Side-chain replacements in a nanobody against endoribonuclease YbeY

The nanobody in this study covered a surface of YbeY, an endoribonuclease from Actinomycetota, where helices meet neighboring loops. The helices offered aliphatic side chains flanked by charged ones, and the loops added methionine, proline, tyrosine and several polar residues. All structures and effects on binding described here were computed, and none was measured.

The target sequence was: MTIEVTNTSGRLVPSDEITSLLTFAMGQLNLNPECDLNVGFIDDDYMTQLHIKWMDEPGSTDVLSFPMDMPENEGDVVTLGDIMISPVFAADQARVAGHSAEDEIYILATHALLHIIGYDHADSAEERVMFALQEKIVENWKNK

The starting nanobody sequence was: EVQLVESGGGLVQAGGSLRLSCVASGITSSFFGMAWYRQPPGNERDWVATIVNGFTVYADSVKGRFTVSRDNAKNTLYLQMNSLEPEDTATYYCWDRNNKIWGQGTLVTVSS

This is the structural model for those sequences.
Amino acid sequence: MTIEVTNTSGRLVPSDEITSLLTFAMGQLNLNPECDLNVGFIDDDYMTQLHIKWMDEPGSTDVLSFPMDMPENEGDVVTLGDIMISPVFAADQARVAGHSAEDEIYILATHALLHIIGYDHADSAEERVMFALQEKIVENWKNK
Amino acid sequence: EVQLVESGGGLVQAGGSLRLSCVASGITSSFFGMAWYRQPPGNERDWVATIVNGFTVYADSVKGRFTVSRDNAKNTLYLQMNSLEPEDTATYYCWDRNNKIWGQGTLVTVSS
């Protein structure tokens, strides 16, 4: 299995849907489906520890991504990285935004994958590119 | 080393069409993506469209009017621009994410 999903958050999470979505997203982005990707659903205490340790930022957050290897050639099989999601934090964001916790998690997981493969949102133009990609990928996945 | 050369710009009347090309002299990659940006006179460079493999996304201002495509055999990125409007007037640049390089640009002027 190339996508490993773990859940230590104590919440019900859409593990099968996340595996399906990220497999689909990797295909859309022309990544080899045999690439390894790890997704952890974690509680806010652990997310706070990671957020401080790796980002030097206080408090919890919705998602963190930890890139590892980038494929250099089409067809390369690498370990892409790790994605950590707080379902509690995501549920609160979804409530404020007016959509489901599951939809928020889909967006966050796809956003994190884009970060792992080198997208960022340091400026407003790249941010719009990332948002357009993640929205289209999730939309296409829902309609497949 | 990779160089990107845009062409196909020019003067066109509103409602018209143009096809821009960006030829790469070197190895680019479909899975890291290529993009079109534009810089209107006196303004910042702004995103137009991105293609990753065959997967495409567009800025809202050009959706339905512009189509980005890539011919990997010719190492060429295209931008088909239809229903052009005066606000589309800009210098158009191609961007290769893998090599992090820009082309020199091609000017498009849309007259009313």

Residues are numbered sequentially along each chain, without an antibody numbering scheme. In the starting model, the binder's CDR1 lay against the target loops carrying N30 and M70 to E74. CDR2 reached the target's helical residues Q28, L29 and A132 to I137, while R97 of CDR3 met target Y119 and E126. The framework also took part, with D46 forming a salt bridge to target R128 and W47 resting on R128, V129 and A132. Each round was compared with the parent sequence, meaning the best design up to that point.

Round 1 combined F31S+V57R, in CDR1 and CDR2, and gave a large predicted loss. In the parent, F31 had lain against target N30, P71 and E74, and V57 against A132, L133 and K136. The variant could not be placed on the target with confidence. Serine removed a broad ring and arginine put a positive charge near K136, so either could have been responsible.

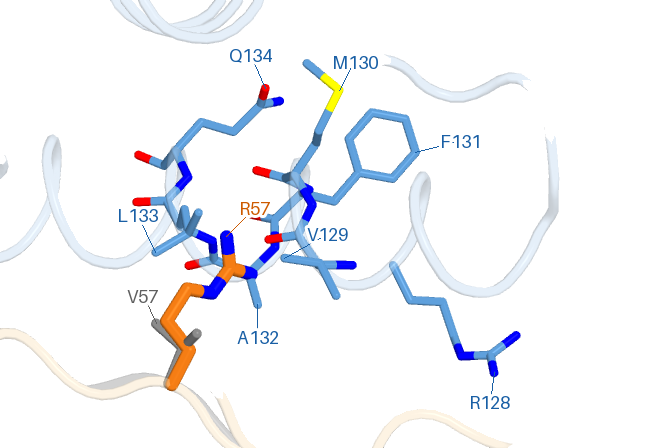
V57R is shown near target A132 and L133 with the variant laid onto the parent's pose, the old side chain in gray, the new one in orange and target residues in blue. Here and below, any dashes link polar atoms that lie close in one sampled model; the text goes by what most predictions agree on, which may be fewer bonds.

In round 2, F31R left predicted binding essentially unchanged. Arginine only grazed target N30 and gave up the ring's contacts with P71 and E74, while binder F55 lost touch with Q28. The contacts did not explain why this cost so little. The parent was retained.

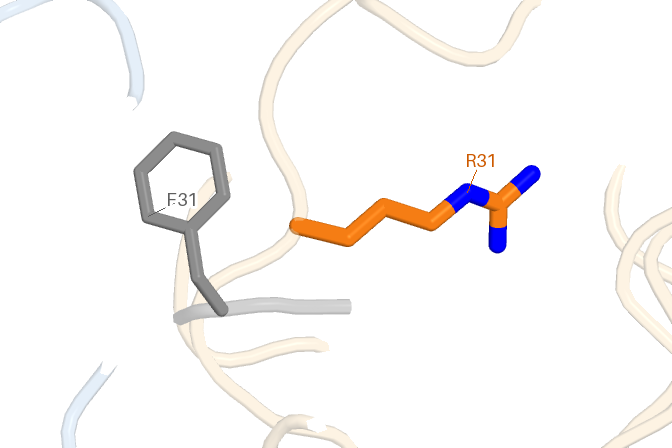
F31R is shown with the old binder laid onto the new pose and no target residue close enough to be drawn.

Round 3 tested F32I+R97P, in CDR1 and CDR3, and also made no appreciable predicted difference. I32 kept the phenylalanine's contact with target M70 and added a backbone hydrogen bond to Y119. Proline lost both the arginine's contact with Y119 and its salt bridge to E126. A gain at one site may have offset a loss at the other, but the pair was not separated or carried forward.

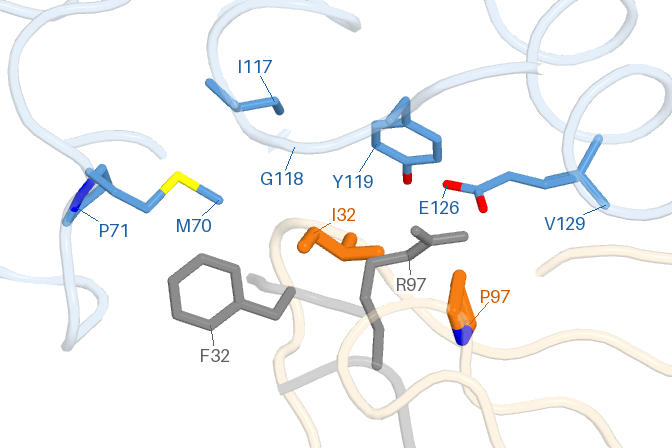
F32I+R97P is shown with target residues including M70, Y119 and E126.

With F55K, the CDR2 replacement of round 4, the nanobody was predicted to bind far more weakly. F55 had covered target Q28, L133, K136 and I137, and the lysine variant had no reliable binding orientation. A charged group was probably ill suited to this largely nonpolar patch, especially beside the like charge of K136.

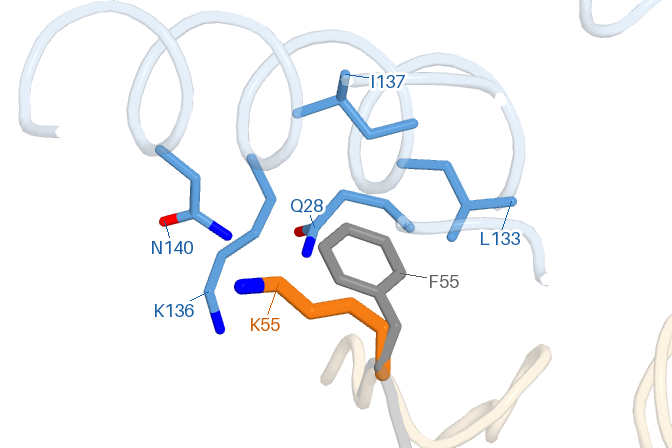
F55K is shown near target Q28, L133, K136 and I137, with the variant laid onto the parent's pose.

Round 5 tried F55I at the same position and produced a large predicted gain. Isoleucine kept the contacts with target Q28, K136 and I137 but not with L133, which binder V52 now touched. The backbone of binder F32 also gained a hydrogen bond to Y119. A smaller, still hydrophobic side chain may have let the surrounding loops settle more closely. This variant became the parent sequence.

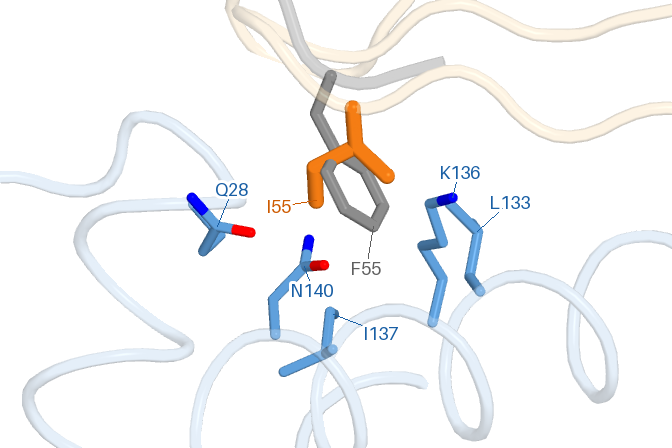
F55I is shown with target Q28, L133, K136, I137 and N140.

F32L, tested in round 6, was predicted to bind more tightly. F32 had rested on target M70 and hydrogen-bonded to Y119 through its backbone, whereas leucine only brushed L29, L31, M70 and Y119. Elsewhere, the backbone of binder F31 gained a hydrogen bond to N30 and binder R97 gained one to Y119, although V52 lost its contact with L133 and I55 with I137. The benefit therefore seemed indirect, arising from how the neighbors sat. F32L joined F55I in the parent.

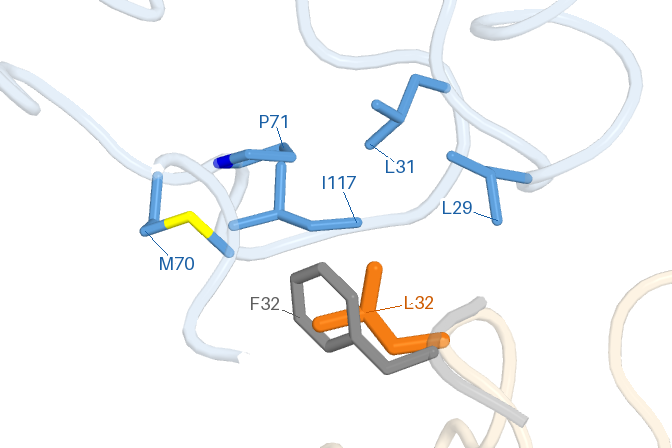
F32L is shown with target L29, L31, M70, P71 and I117.

Round 7 introduced F31K, and the result was a predicted loss. F31 by then lay along target N30 and P71 to E74, with its backbone bonded to N30. Lysine made only glancing contacts, even with the acidic E72 and E74, and binder R97 lost its hydrogen bond to Y119. New hydrogen bonds from binder L32 and N53 evidently did not compensate. Arginine had been tolerated here in the starting design, so the ring may have mattered more in this parent, which was kept.

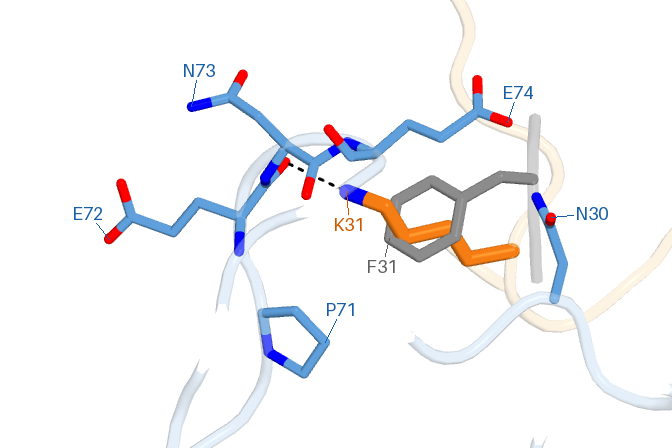
F31K is shown with target N30 and P71 to E74.

In round 8, R97N was predicted to bind much worse. Arginine had lain against target Y119, hydrogen-bonded to it and formed a salt bridge with E126. The short, neutral asparagine scarcely reached Y119 and could not pair with the charge of E126. CDR1 picked up contacts with target L31, G118 and Y119, but binder F31 lost its bond to N30 and V57 its contact with L133. Both length and charge probably counted, and R97 stayed.

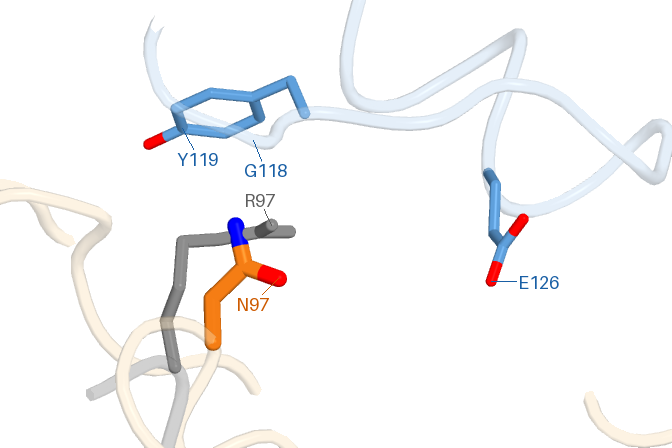
R97N is shown with target G118, Y119 and E126.

Round 9 paired V52W+N53H in CDR2 and led to a large predicted loss. Valine had touched target L29, whereas tryptophan also reached I117, Y119 and L133 and hydrogen-bonded to the L29 backbone. Histidine stayed against N30 but lacked the asparagine's hydrogen bond to the backbone of G27, and binder F31 lost its bond to N30. The wider contact may have come at the expense of these polar anchors, though neither replacement could be blamed alone. Both were dropped.

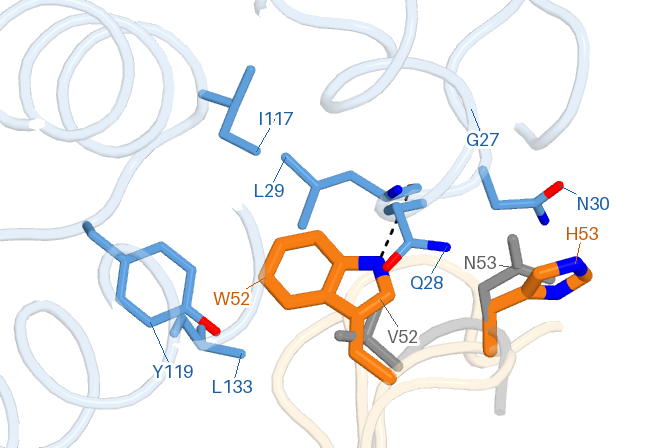
V52W+N53H is shown with target G27 to N30, I117, Y119 and L133.

The V57L variant of round 10 was predicted to bind more weakly. Leucine touched the same target residues as valine, A132, L133 and K136, and binder I55 even gained a contact with L133. The contacts did not account for the result, although the longer side chain may have fitted less comfortably against the helix.

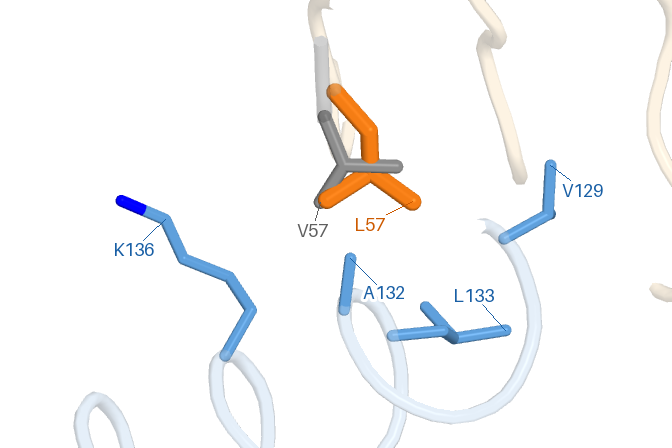
V57L is shown with target V129, A132, L133 and K136.

Round 11 tried V57T, with another predicted loss. Threonine also preserved the contacts with target A132, L133 and K136. It resembles valine in shape but exchanges a methyl group for a hydroxyl, which probably suited the nonpolar surface less well. Together, the two rounds suggested that both size and hydrophobicity mattered, and V57 remained in the parent.

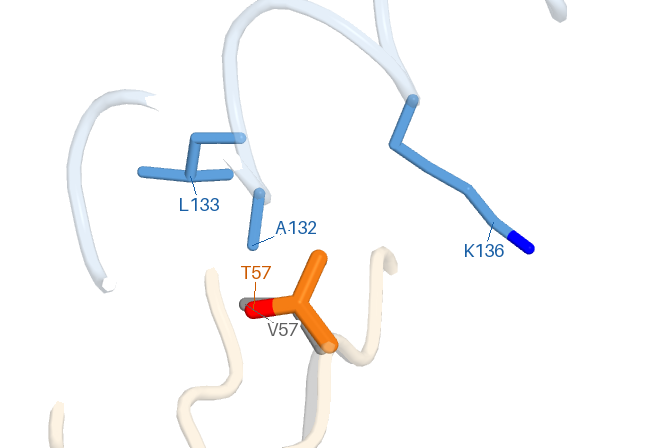
V57T is shown with target A132, L133 and K136.

V57D+R97I, in round 12, was predicted to bind far worse. Aspartate left target L133 and only skimmed A132 and K136, despite the opposite charge of that lysine. Isoleucine still touched Y119 but offered neither hydrogen bond nor salt bridge, and binder F31 lost its bond to N30 and its contacts with N73 and E74. New contacts from binder Y37 to A125 and K100 to G118 did not rescue the pair, whose separate effects were unresolved.

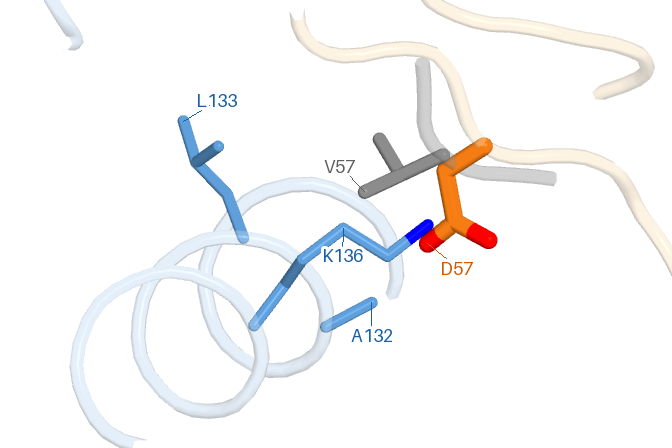
V57D, one replacement of the pair, is shown with target A132, L133 and K136.

Round 13 combined I55L+N99S, in CDR2 and CDR3, and gave a predicted gain. I55 had touched target Q28 and K136, whereas leucine lay against L133, K136 and I137, on the hydrophobic face of the helix. Position 99 made no lasting target contact as either asparagine or serine. The leucine thus offered the more visible explanation, but an indirect effect of the serine could not be excluded. Both entered the parent sequence.

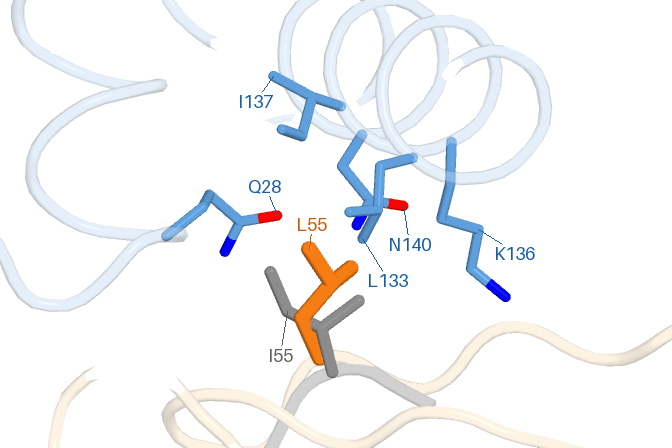
I55L is shown with target Q28, L133, K136, I137 and N140.

In round 14, the CDR2 replacement T50P was predicted to bind worse. Threonine had hardly reached target V129, and proline made firmer contact with it, so the contacts did not explain the loss. Proline lacks an amide hydrogen and restricts the backbone, which may have disturbed the base of the loop. T50 was kept.

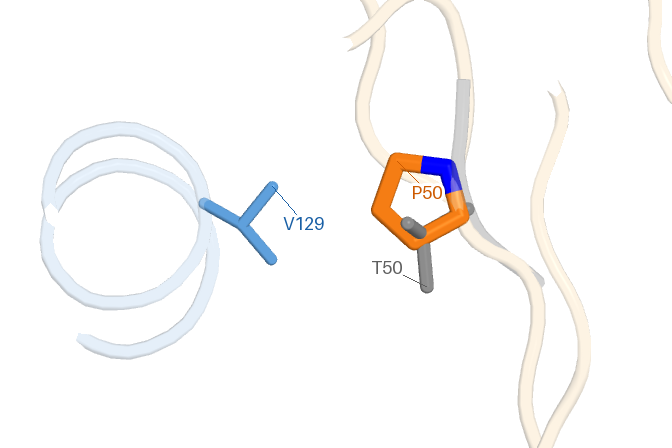
T50P is shown with target V129.

Round 15 tested R97I alone, and the variant was predicted to bind more weakly. Isoleucine maintained contact with target Y119 but lost the hydrogen bond to it and the salt bridge to E126. Binder L32 and K100 gained hydrogen bonds to Y119 and G118, apparently too little to make up the difference. Nonpolar contact seemed to replace only part of the arginine's role, and the parent stood.

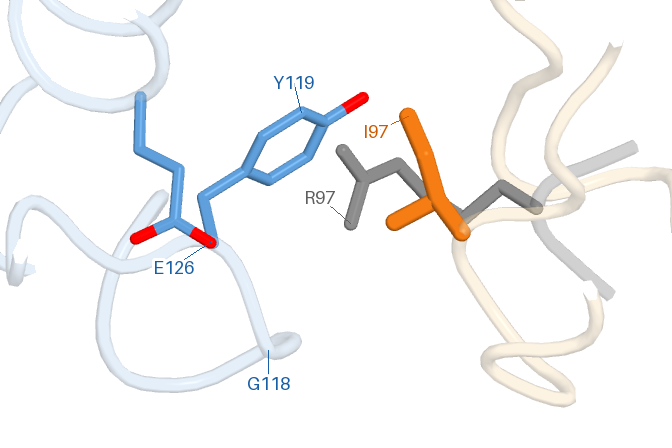
R97I is shown with target G118, Y119 and E126.

A large predicted loss followed V52P+L55P in round 16. V52 had rested on target L29, and L55 on L133, K136 and I137, but the variant yielded no trustworthy model of the complex. Two prolines so close together probably distorted CDR2, although either might have sufficed. Neither was kept.

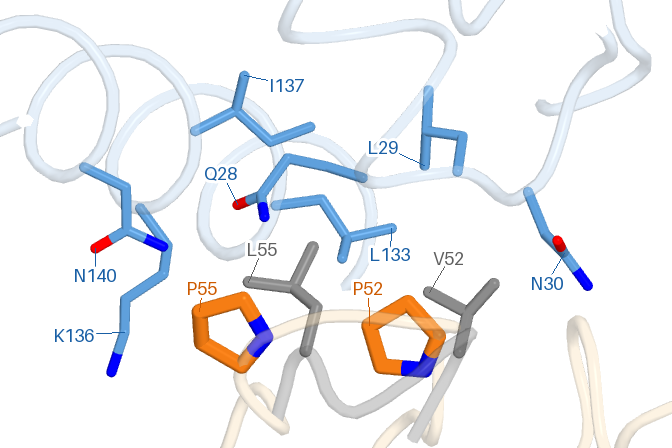
V52P+L55P is shown near target L29, L133, K136 and I137, with the variant laid onto the parent's pose.

Round 17 introduced L55M+V57L, which was predicted to bind much more weakly. Methionine kept target L133 and I137 but exchanged K136 for Q28, while L57 retained the valine's partners. Binder F31 shifted from E72 and N73 toward L31 and M70 and lost its hydrogen bond to N30, which binder S30 now bonded instead. V57L had been unfavorable in an earlier parent, so methionine could not be assigned the whole loss. The parent was unchanged.

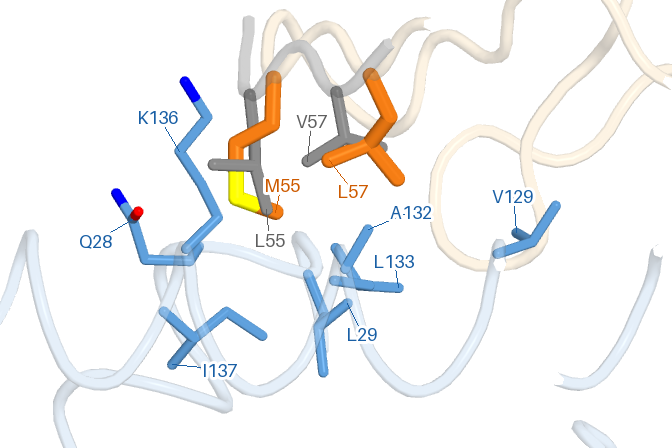
L55M+V57L is shown with target residues including Q28, A132, L133, K136 and I137.

The best design was therefore that of round 13, carrying F32L+F55L+N99S relative to the start. It was predicted to bind far better than the starting nanobody, and its interface was modelled with confidence.

Its sequence was: EVQLVESGGGLVQAGGSLRLSCVASGITSSFLGMAWYRQPPGNERDWVATIVNGLTVYADSVKGRFTVSRDNAKNTLYLQMNSLEPEDTATYYCWDRNSKIWGQGTLVTVSS

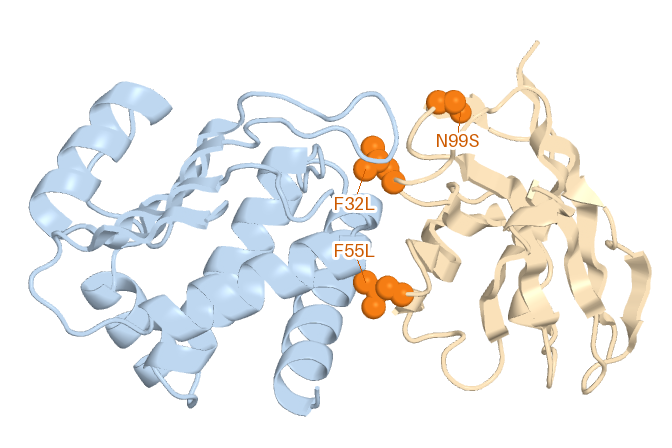
The whole final complex is shown with the target in pale blue, the binder in pale orange and the side chains that differ from the start as orange spheres.

For this target, the predictions favored aliphatic side chains of modest size against the helix bearing A132, L133, K136 and I137: leucine or isoleucine at binder position 55, and valine at 57. At the target loops, they favored F31 along P71 to E74 with its backbone bonded to N30, a leucine beside it at 32, and the long, positively charged R97 reaching Y119 and E126. The case for F31 and R97 came from the later parents, since early variants lacking them had sometimes held level. The final interface also rested on V52 against target L29, N53 bonded to the G27 backbone, and framework D46 and W47 around R128, though none of these was replaced on its own. The predictions argued against lysine at 55, longer or more polar residues at 57, proline in CDR2, and bulkier side chains that added contact while the existing hydrogen bonds were lost.